User: The target is a glycoside hydrolase family 95-like protein from an unclassified Paenibacillus, possibly a single domain of it.

Target sequence: MLLQSHERDIHLLPALPGEWNEGSVKGLRARGGYTVNVSWANGLLEEATVTADFDGRSSVRYRGQTLDIDFTAGTSVTIGTAEEGLLRIRRGDAGTA

Starting binder: SNLSEKEQIKLMKKLYEKAKEFIKNGGGTLEEFKKEYPKEYEEYVEKIGEVSANLVFAMAEAAVKKQ

The predicted pose of the binder on its target:
């Protein structure tokens, strides 16, 4: 299947209610054929893994930061935060654009 | 969407409560929720993002099943 696109944003945890200060969820679907696993603590992202069903370019966004990623079908990219909350790719076969 | 964080949290809480009601009333799955409320679901996706909307549903599901 050819996707139109996609540079659509995959928003990780834009804001969380205070009751959800830590947790994890696996298998979240995002349009464009992505599956997202996320974990967070103290209201902040700890790690996200994005797996793509199709080749495609998408942006991953968190707290005003954006990583532009070229995904390869069937592969995963793992994203975490460094000190001061900067997003970084930790593991993956996809190229960073 | 350019909603503030406060507005996004309000929408997430609204979806959370609606999802819990749906699940308690025998609805069950996110796919069933999308079929029952397709326009409302798409509005949440547009305003807070699909990952966030789906995360809220998963949190509601877990909350109901712990009761």
């Amino acid at each position: 299947m050819l996707l139109q696109s996609h540079e659509r944003d995959i928003h990780l945890l834009p804001a969380l209610p205070g009751e959800w200060n830590e947790g994890s969820v696996k298998g979240l679907r995002a349009r464009g054929g992505y599956t997202v696993n996320v974990s967070w603590a103290n209201g902040l992202l700890e790690e996200a893994t994005v797996t793509a069903d199709f080749d495609g370019r998408s942006s991953v966004r968190y707290r005003g930061q954006t990583l532009d990623i070229d995904f390869t079908a069937g592969t995963s990219v793992t994203i975490g935060t460094a000190e001061e909350g900067l997003l970084r790719i930790r593991r993956g076969d996809a190229g960073t654009a | 969407s350019n909603l503030s964080e406060k507005e996004q949290i309000k929408l997430m809480k609204k979806l959370y409560e609606k999802a819990k009601e749906f699940i308690k009333n025998g609805g069950g799955t996110l796919e069933e929720f999308k079929k029952e409320y397709p326009k409302e679901y798409e509005e949440y996706v547009e305003k807070i993002g699909e990952v966030s909307a789906n995360l809220v549903f998963a949190m509601a599901e877990a909350a109901v099943k712990k009761q």

Expert: All structures and binding effects discussed here are computed, not measured.

User: What happens when the binder gets Ile9Lys and Val51Ile?

Expert: Predicted binding is improved, and this mutant becomes the parent sequence. In helix 1, Lys9 keeps isoleucine's contacts with the target's Ala15, Leu16 and Pro17. In helix 4, Val51 touches only target Val36, whereas Ile51 also reaches Leu28 and Ala30. The extra carbon plausibly fills this hydrophobic patch better, though neither swap can be credited alone.

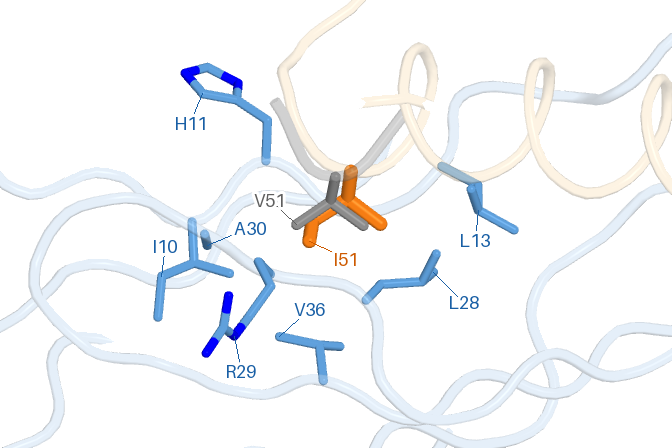
Val51Ile near target Leu28, Ala30 and Val36, with the old side chain gray, the new one orange and target residues blue. Only one of the repeated predictions is pictured each time, with dashes for its possible hydrogen bonds; the text goes by what most predictions agree on, which may be fewer bonds.

User: What does Leu55Glu do?

Expert: Computed binding goes down sharply. Leu55, in helix 4, lies against the target's Val25, Leu28 and Trp40, and with glutamate no reliable complex is predicted. Burying a charge among these nonpolar side chains is probably too costly.

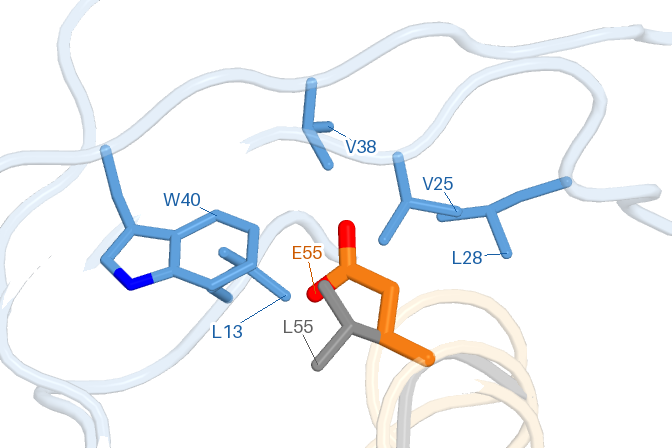
Leu55Glu overlaid on the parent's pose, near target Val25, Leu28 and Trp40.

User: And Ser52Phe with Asn54Val?

Expert: Predicted binding is greatly reduced, and the binder's placement becomes uncertain. In the parent sequence, Ser52 touches target Pro14, and Asn54 hydrogen-bonds to the backbone of target Arg29. Phenylalanine may crowd the loop, and valine's side chain cannot form that bond. Either could be responsible.

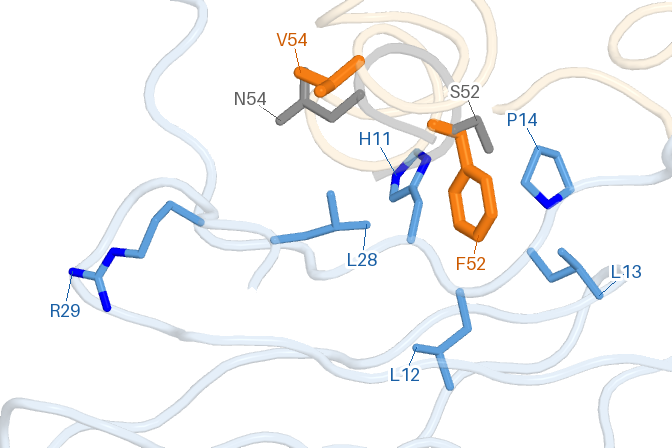
Ser52Phe and Asn54Val near target Pro14 and Arg29.

User: How does Val45Ile fare?

Expert: It reduces predicted binding. Both valine and isoleucine only graze target Arg31 from helix 3, so the contacts don't explain the drop.

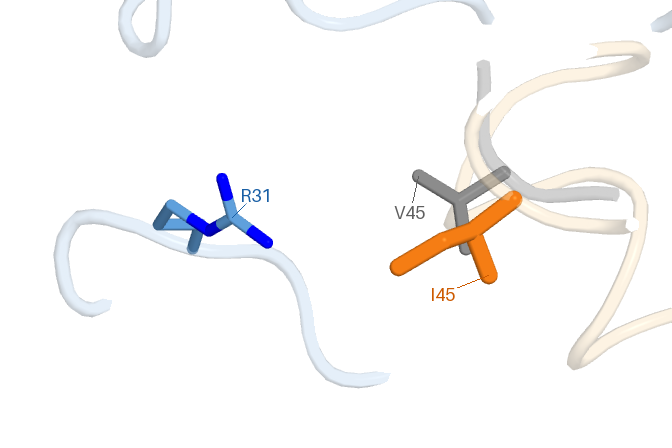
Val45Ile near target Arg31.

User: What about Met59Tyr?

Expert: Computed binding goes down. Like methionine, tyrosine rests against the target's Trp20 and Trp40 from helix 4, and binder Leu55 even gains a contact with Trp20. The contacts give no clear cause, but a rigid ring with a hydroxyl may fit here less well than an aliphatic chain.

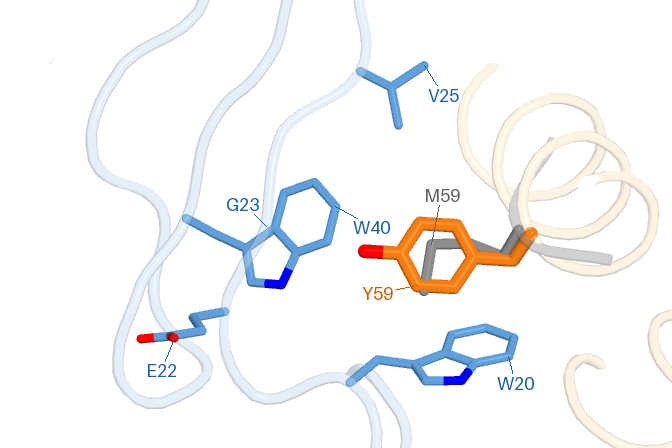
Met59Tyr near target Trp20 and Trp40.

User: What comes of Val45Leu?

Expert: There is a large fall in predicted binding. Leucine gives up valine's faint touch on target Arg31. The binder's Glu42 and Glu50 both lose their salt bridges to that arginine, and its Lys9 loses target Pro17. Since isoleucine also does worse, extra bulk at 45 may disturb how the binder sits.

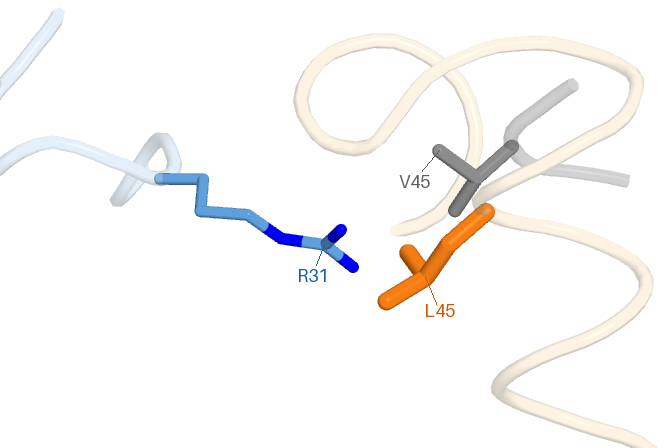
Val45Leu near target Arg31.

User: And Ser52Pro?

Expert: Computed binding goes up, making this the new parent sequence. Proline keeps serine's contact with target Pro14 and adds His11. Binder Ala58 takes over from Leu55 in touching target Val25, while binder Met12 loses target Leu16 and Pro17. The compact ring probably suits this loop, and proline is often well tolerated near the start of a helix, as here.

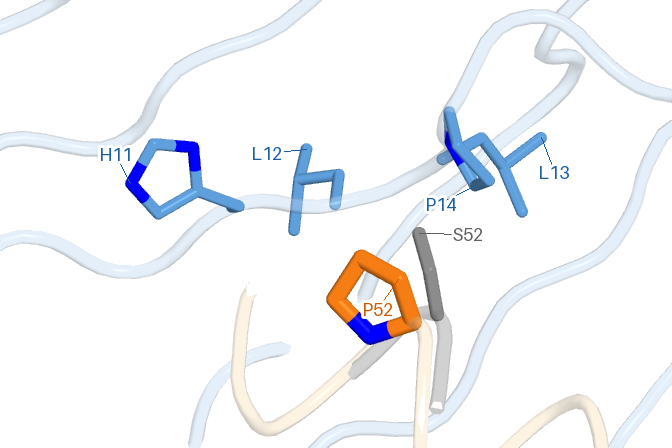
Ser52Pro near target His11 and Pro14.

User: What do Ile51Val and Leu55Asn do together?

Expert: Predicted binding is severely reduced, with no dependable binding mode. In the parent sequence, Ile51 meets the target's His11, Leu28, Ala30 and Val36, and Leu55 meets Leu28 and Trp40. The starting binder docks with Val51, so polar Asn55 is the likelier cause, echoing glutamate at that position.

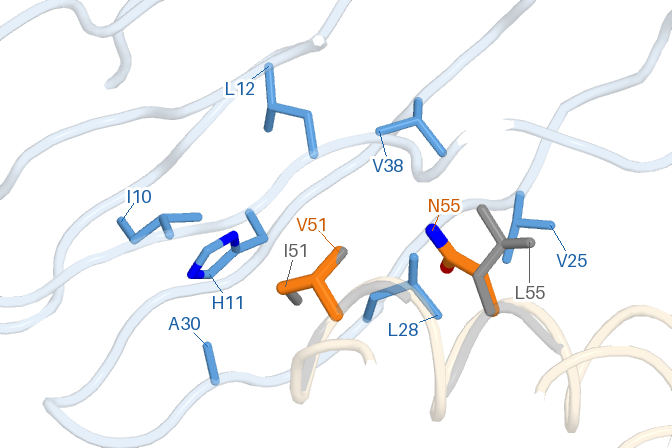
Ile51Val and Leu55Asn overlaid on the parent's pose, near target Val25, Leu28 and Ala30.

User: How about Glu5Gln with Pro52Lys?

Expert: Computed binding drops steeply, and the model settles on no convincing complex. The swaps replace helix 1's Glu5, which touches target Ala15, and the proline lying against target His11 and Pro14. Lysine, like phenylalanine, may be too large for position 52, but neither is tested alone.

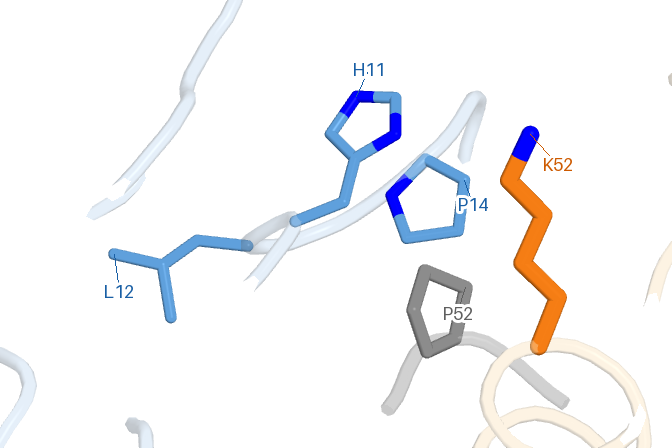
Pro52Lys near target His11 and Pro14.

User: What is the effect of Glu50Asp?

Expert: Predicted binding is reduced. Aspartate retains the contact with target Ala30, the salt bridge to Arg31 and the hydrogen bond to its backbone, but no longer packs against that arginine. Glutamate's additional methylene seems to matter as well as its charge.

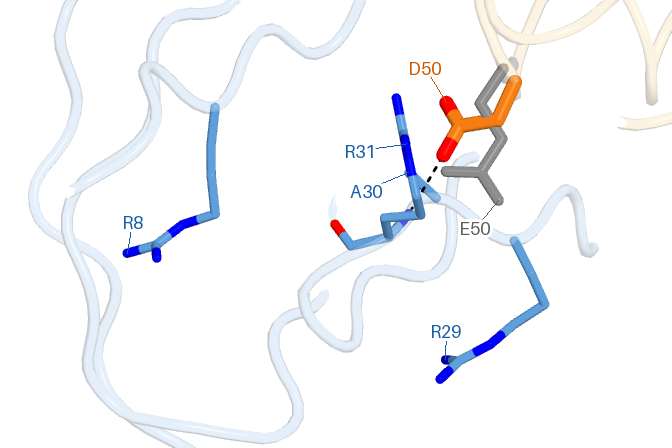
Glu50Asp near target Ala30 and Arg31.

User: And Val45Ile with Met59Arg?

Expert: This mutant's computed binding goes far down, and its position on the target is unresolved. Val45 only brushes target Arg31, while Met59 covers target Trp20 and Trp40. Val45Ile alone causes a smaller loss, so arginine probably adds to it by bringing bulk and charge to a nonpolar site.

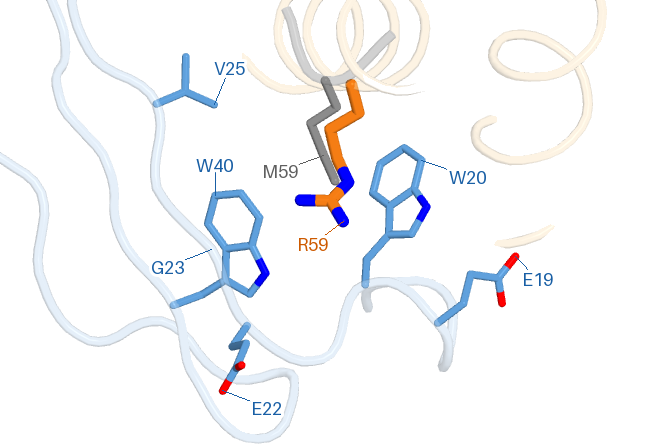
Met59Arg near target Trp20 and Trp40.

User: What does Ile51Leu give?

Expert: A large reduction in predicted binding. Leucine keeps the target's Leu28 and Val36 and picks up Leu12, but loses His11 and Ala30. Binder Glu50 also loses its salt bridge to target Arg31. The two side chains are isomers, so shape is the likely issue: isoleucine and valine branch next to the backbone, leucine one carbon further out.

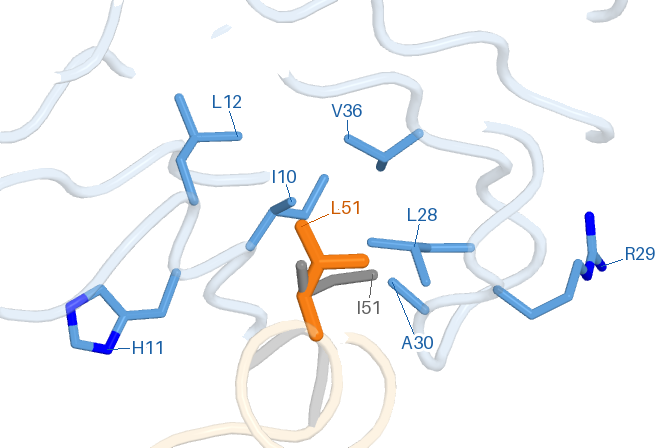
Ile51Leu near target His11, Leu12, Leu28, Ala30 and Val36.

User: And Tyr16Leu combined with Ile51Leu?

Expert: Computed binding goes down heavily. Leu16, in the binder's helix 1, still touches target Trp20 as tyrosine does. Leu51 holds only target Leu28 and Val36, again missing His11 and Ala30, although binder Leu55 regains target Val25. Ile51Leu causes a large loss by itself, so little can be concluded about Tyr16Leu.

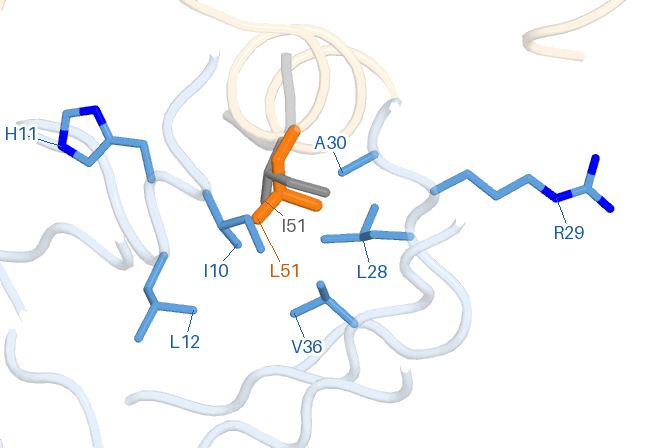
Ile51Leu near target His11, Leu28, Ala30 and Val36.

User: What happens with Lys13Ser?

Expert: Predicted binding is essentially unchanged, and the parent sequence keeps Lys13. From helix 1, lysine touches target Pro17 and forms a salt bridge with target Glu19; serine makes no lasting contact. Binder Ile51 also loses target His11. However, binder Met12 regains target Leu16 and Pro17, and binder Glu5 pairs with target Arg63, which may compensate.

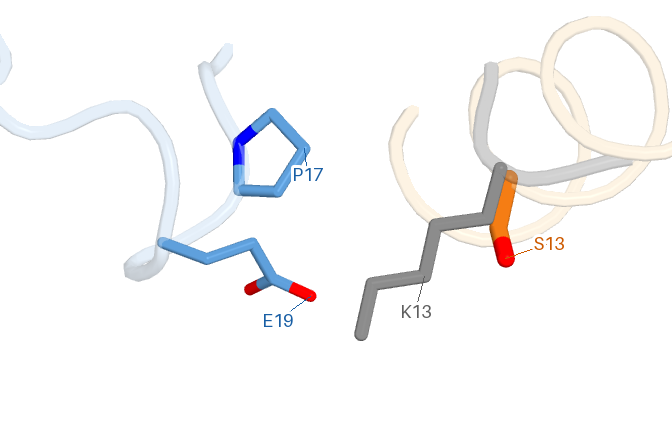
Lys13Ser near target Pro17 and Glu19.

User: How do Leu55Ser and Met59Gln fare?

Expert: They greatly reduce predicted binding, leaving no trustworthy docking. Leu55 and Met59 together cover the target's Trp20, Leu28 and Trp40. Two polar replacements probably leave that surface without a hydrophobic partner, though their shares cannot be separated.

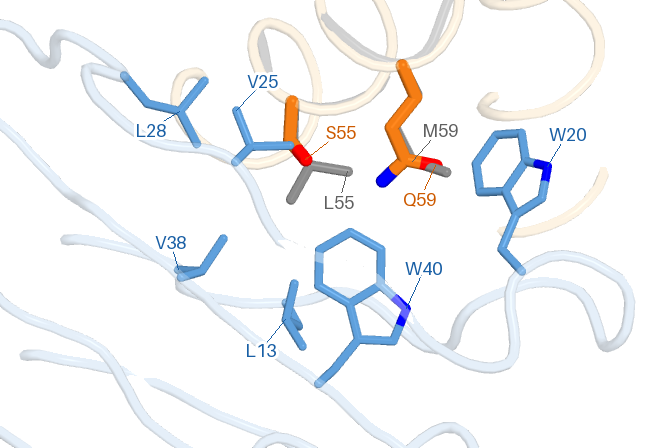
Leu55Ser and Met59Gln overlaid on the parent's pose, near target Trp20, Leu28 and Trp40.

User: What about Lys14Glu with Met59Leu?

Expert: Computed binding goes up, and both swaps enter the parent sequence. Binder position 14, in helix 1, has no stable target contact as lysine or glutamate. Leu59 keeps methionine's contacts with target Trp20 and Trp40, and binder Met12 regains target Leu16 and Pro17. Leucine may offer a less flexible nonpolar fit, but the charge reversal could also contribute indirectly.

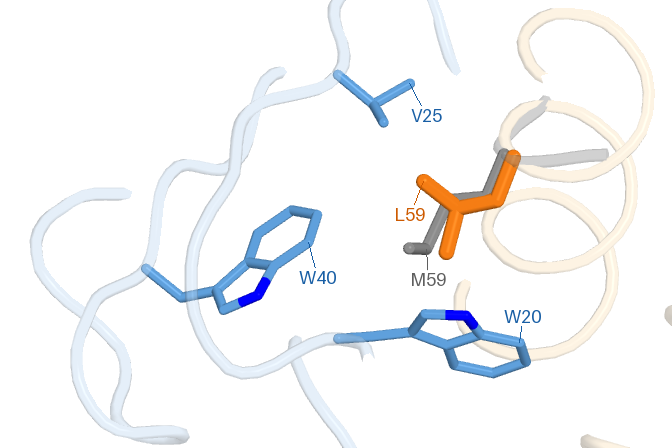
Met59Leu near target Trp20, Val25 and Trp40.

User: Which design is best overall?

Expert: That last mutant, which carries Ile9Lys, Lys14Glu, Val51Ile, Ser52Pro and Met59Leu. Its predicted binding is greatly improved over the start, and its interface is modelled with confidence.

Final binder: SNLSEKEQKKLMKELYEKAKEFIKNGGGTLEEFKKEYPKEYEEYVEKIGEIPANLVFALAEAAVKKQ

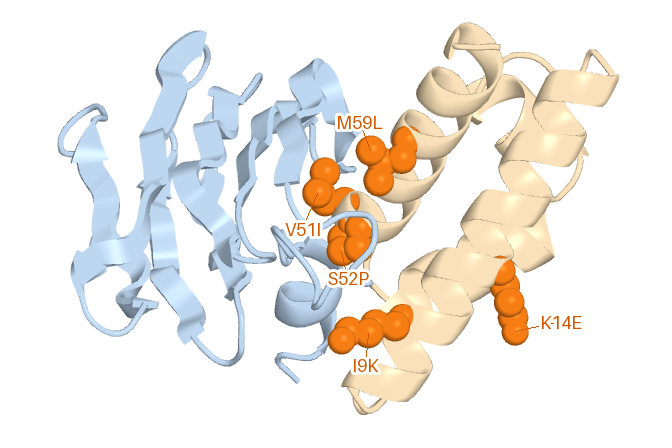
The whole final complex, with the target pale blue, the binder pale orange and side chains that differ from the start as orange spheres.

User: What does this target want from a binder?

Expert: The predictions favor a nonpolar face on helix 4, with well-matched shapes. That means isoleucine at 51 against the target's Leu28, Ala30 and Val36, leucine at 55 against its Val25, Leu28 and Trp40, and an aliphatic residue such as leucine at 59 against its Trp20 and Trp40. A compact proline at 52 suits the target's His11 and Pro14.

Beside this face, they favor glutamate over aspartate at 50, pairing with target Arg31 alongside binder Glu42. Binder Asn54 bonds to the backbone of target Arg29, though its value is not tested alone. In helix 1, Lys9, Met12 and Tyr16 cover the target loop from Pro14 to Trp20, while the salt bridge from binder Lys13 appears dispensable.

The predictions disfavor charge at 55, leucine at 51, tyrosine at 59, and isoleucine or leucine at 45. Judging only from paired swaps, they also argue against polar residues at 55, polar or charged ones at 59, and large side chains at 52.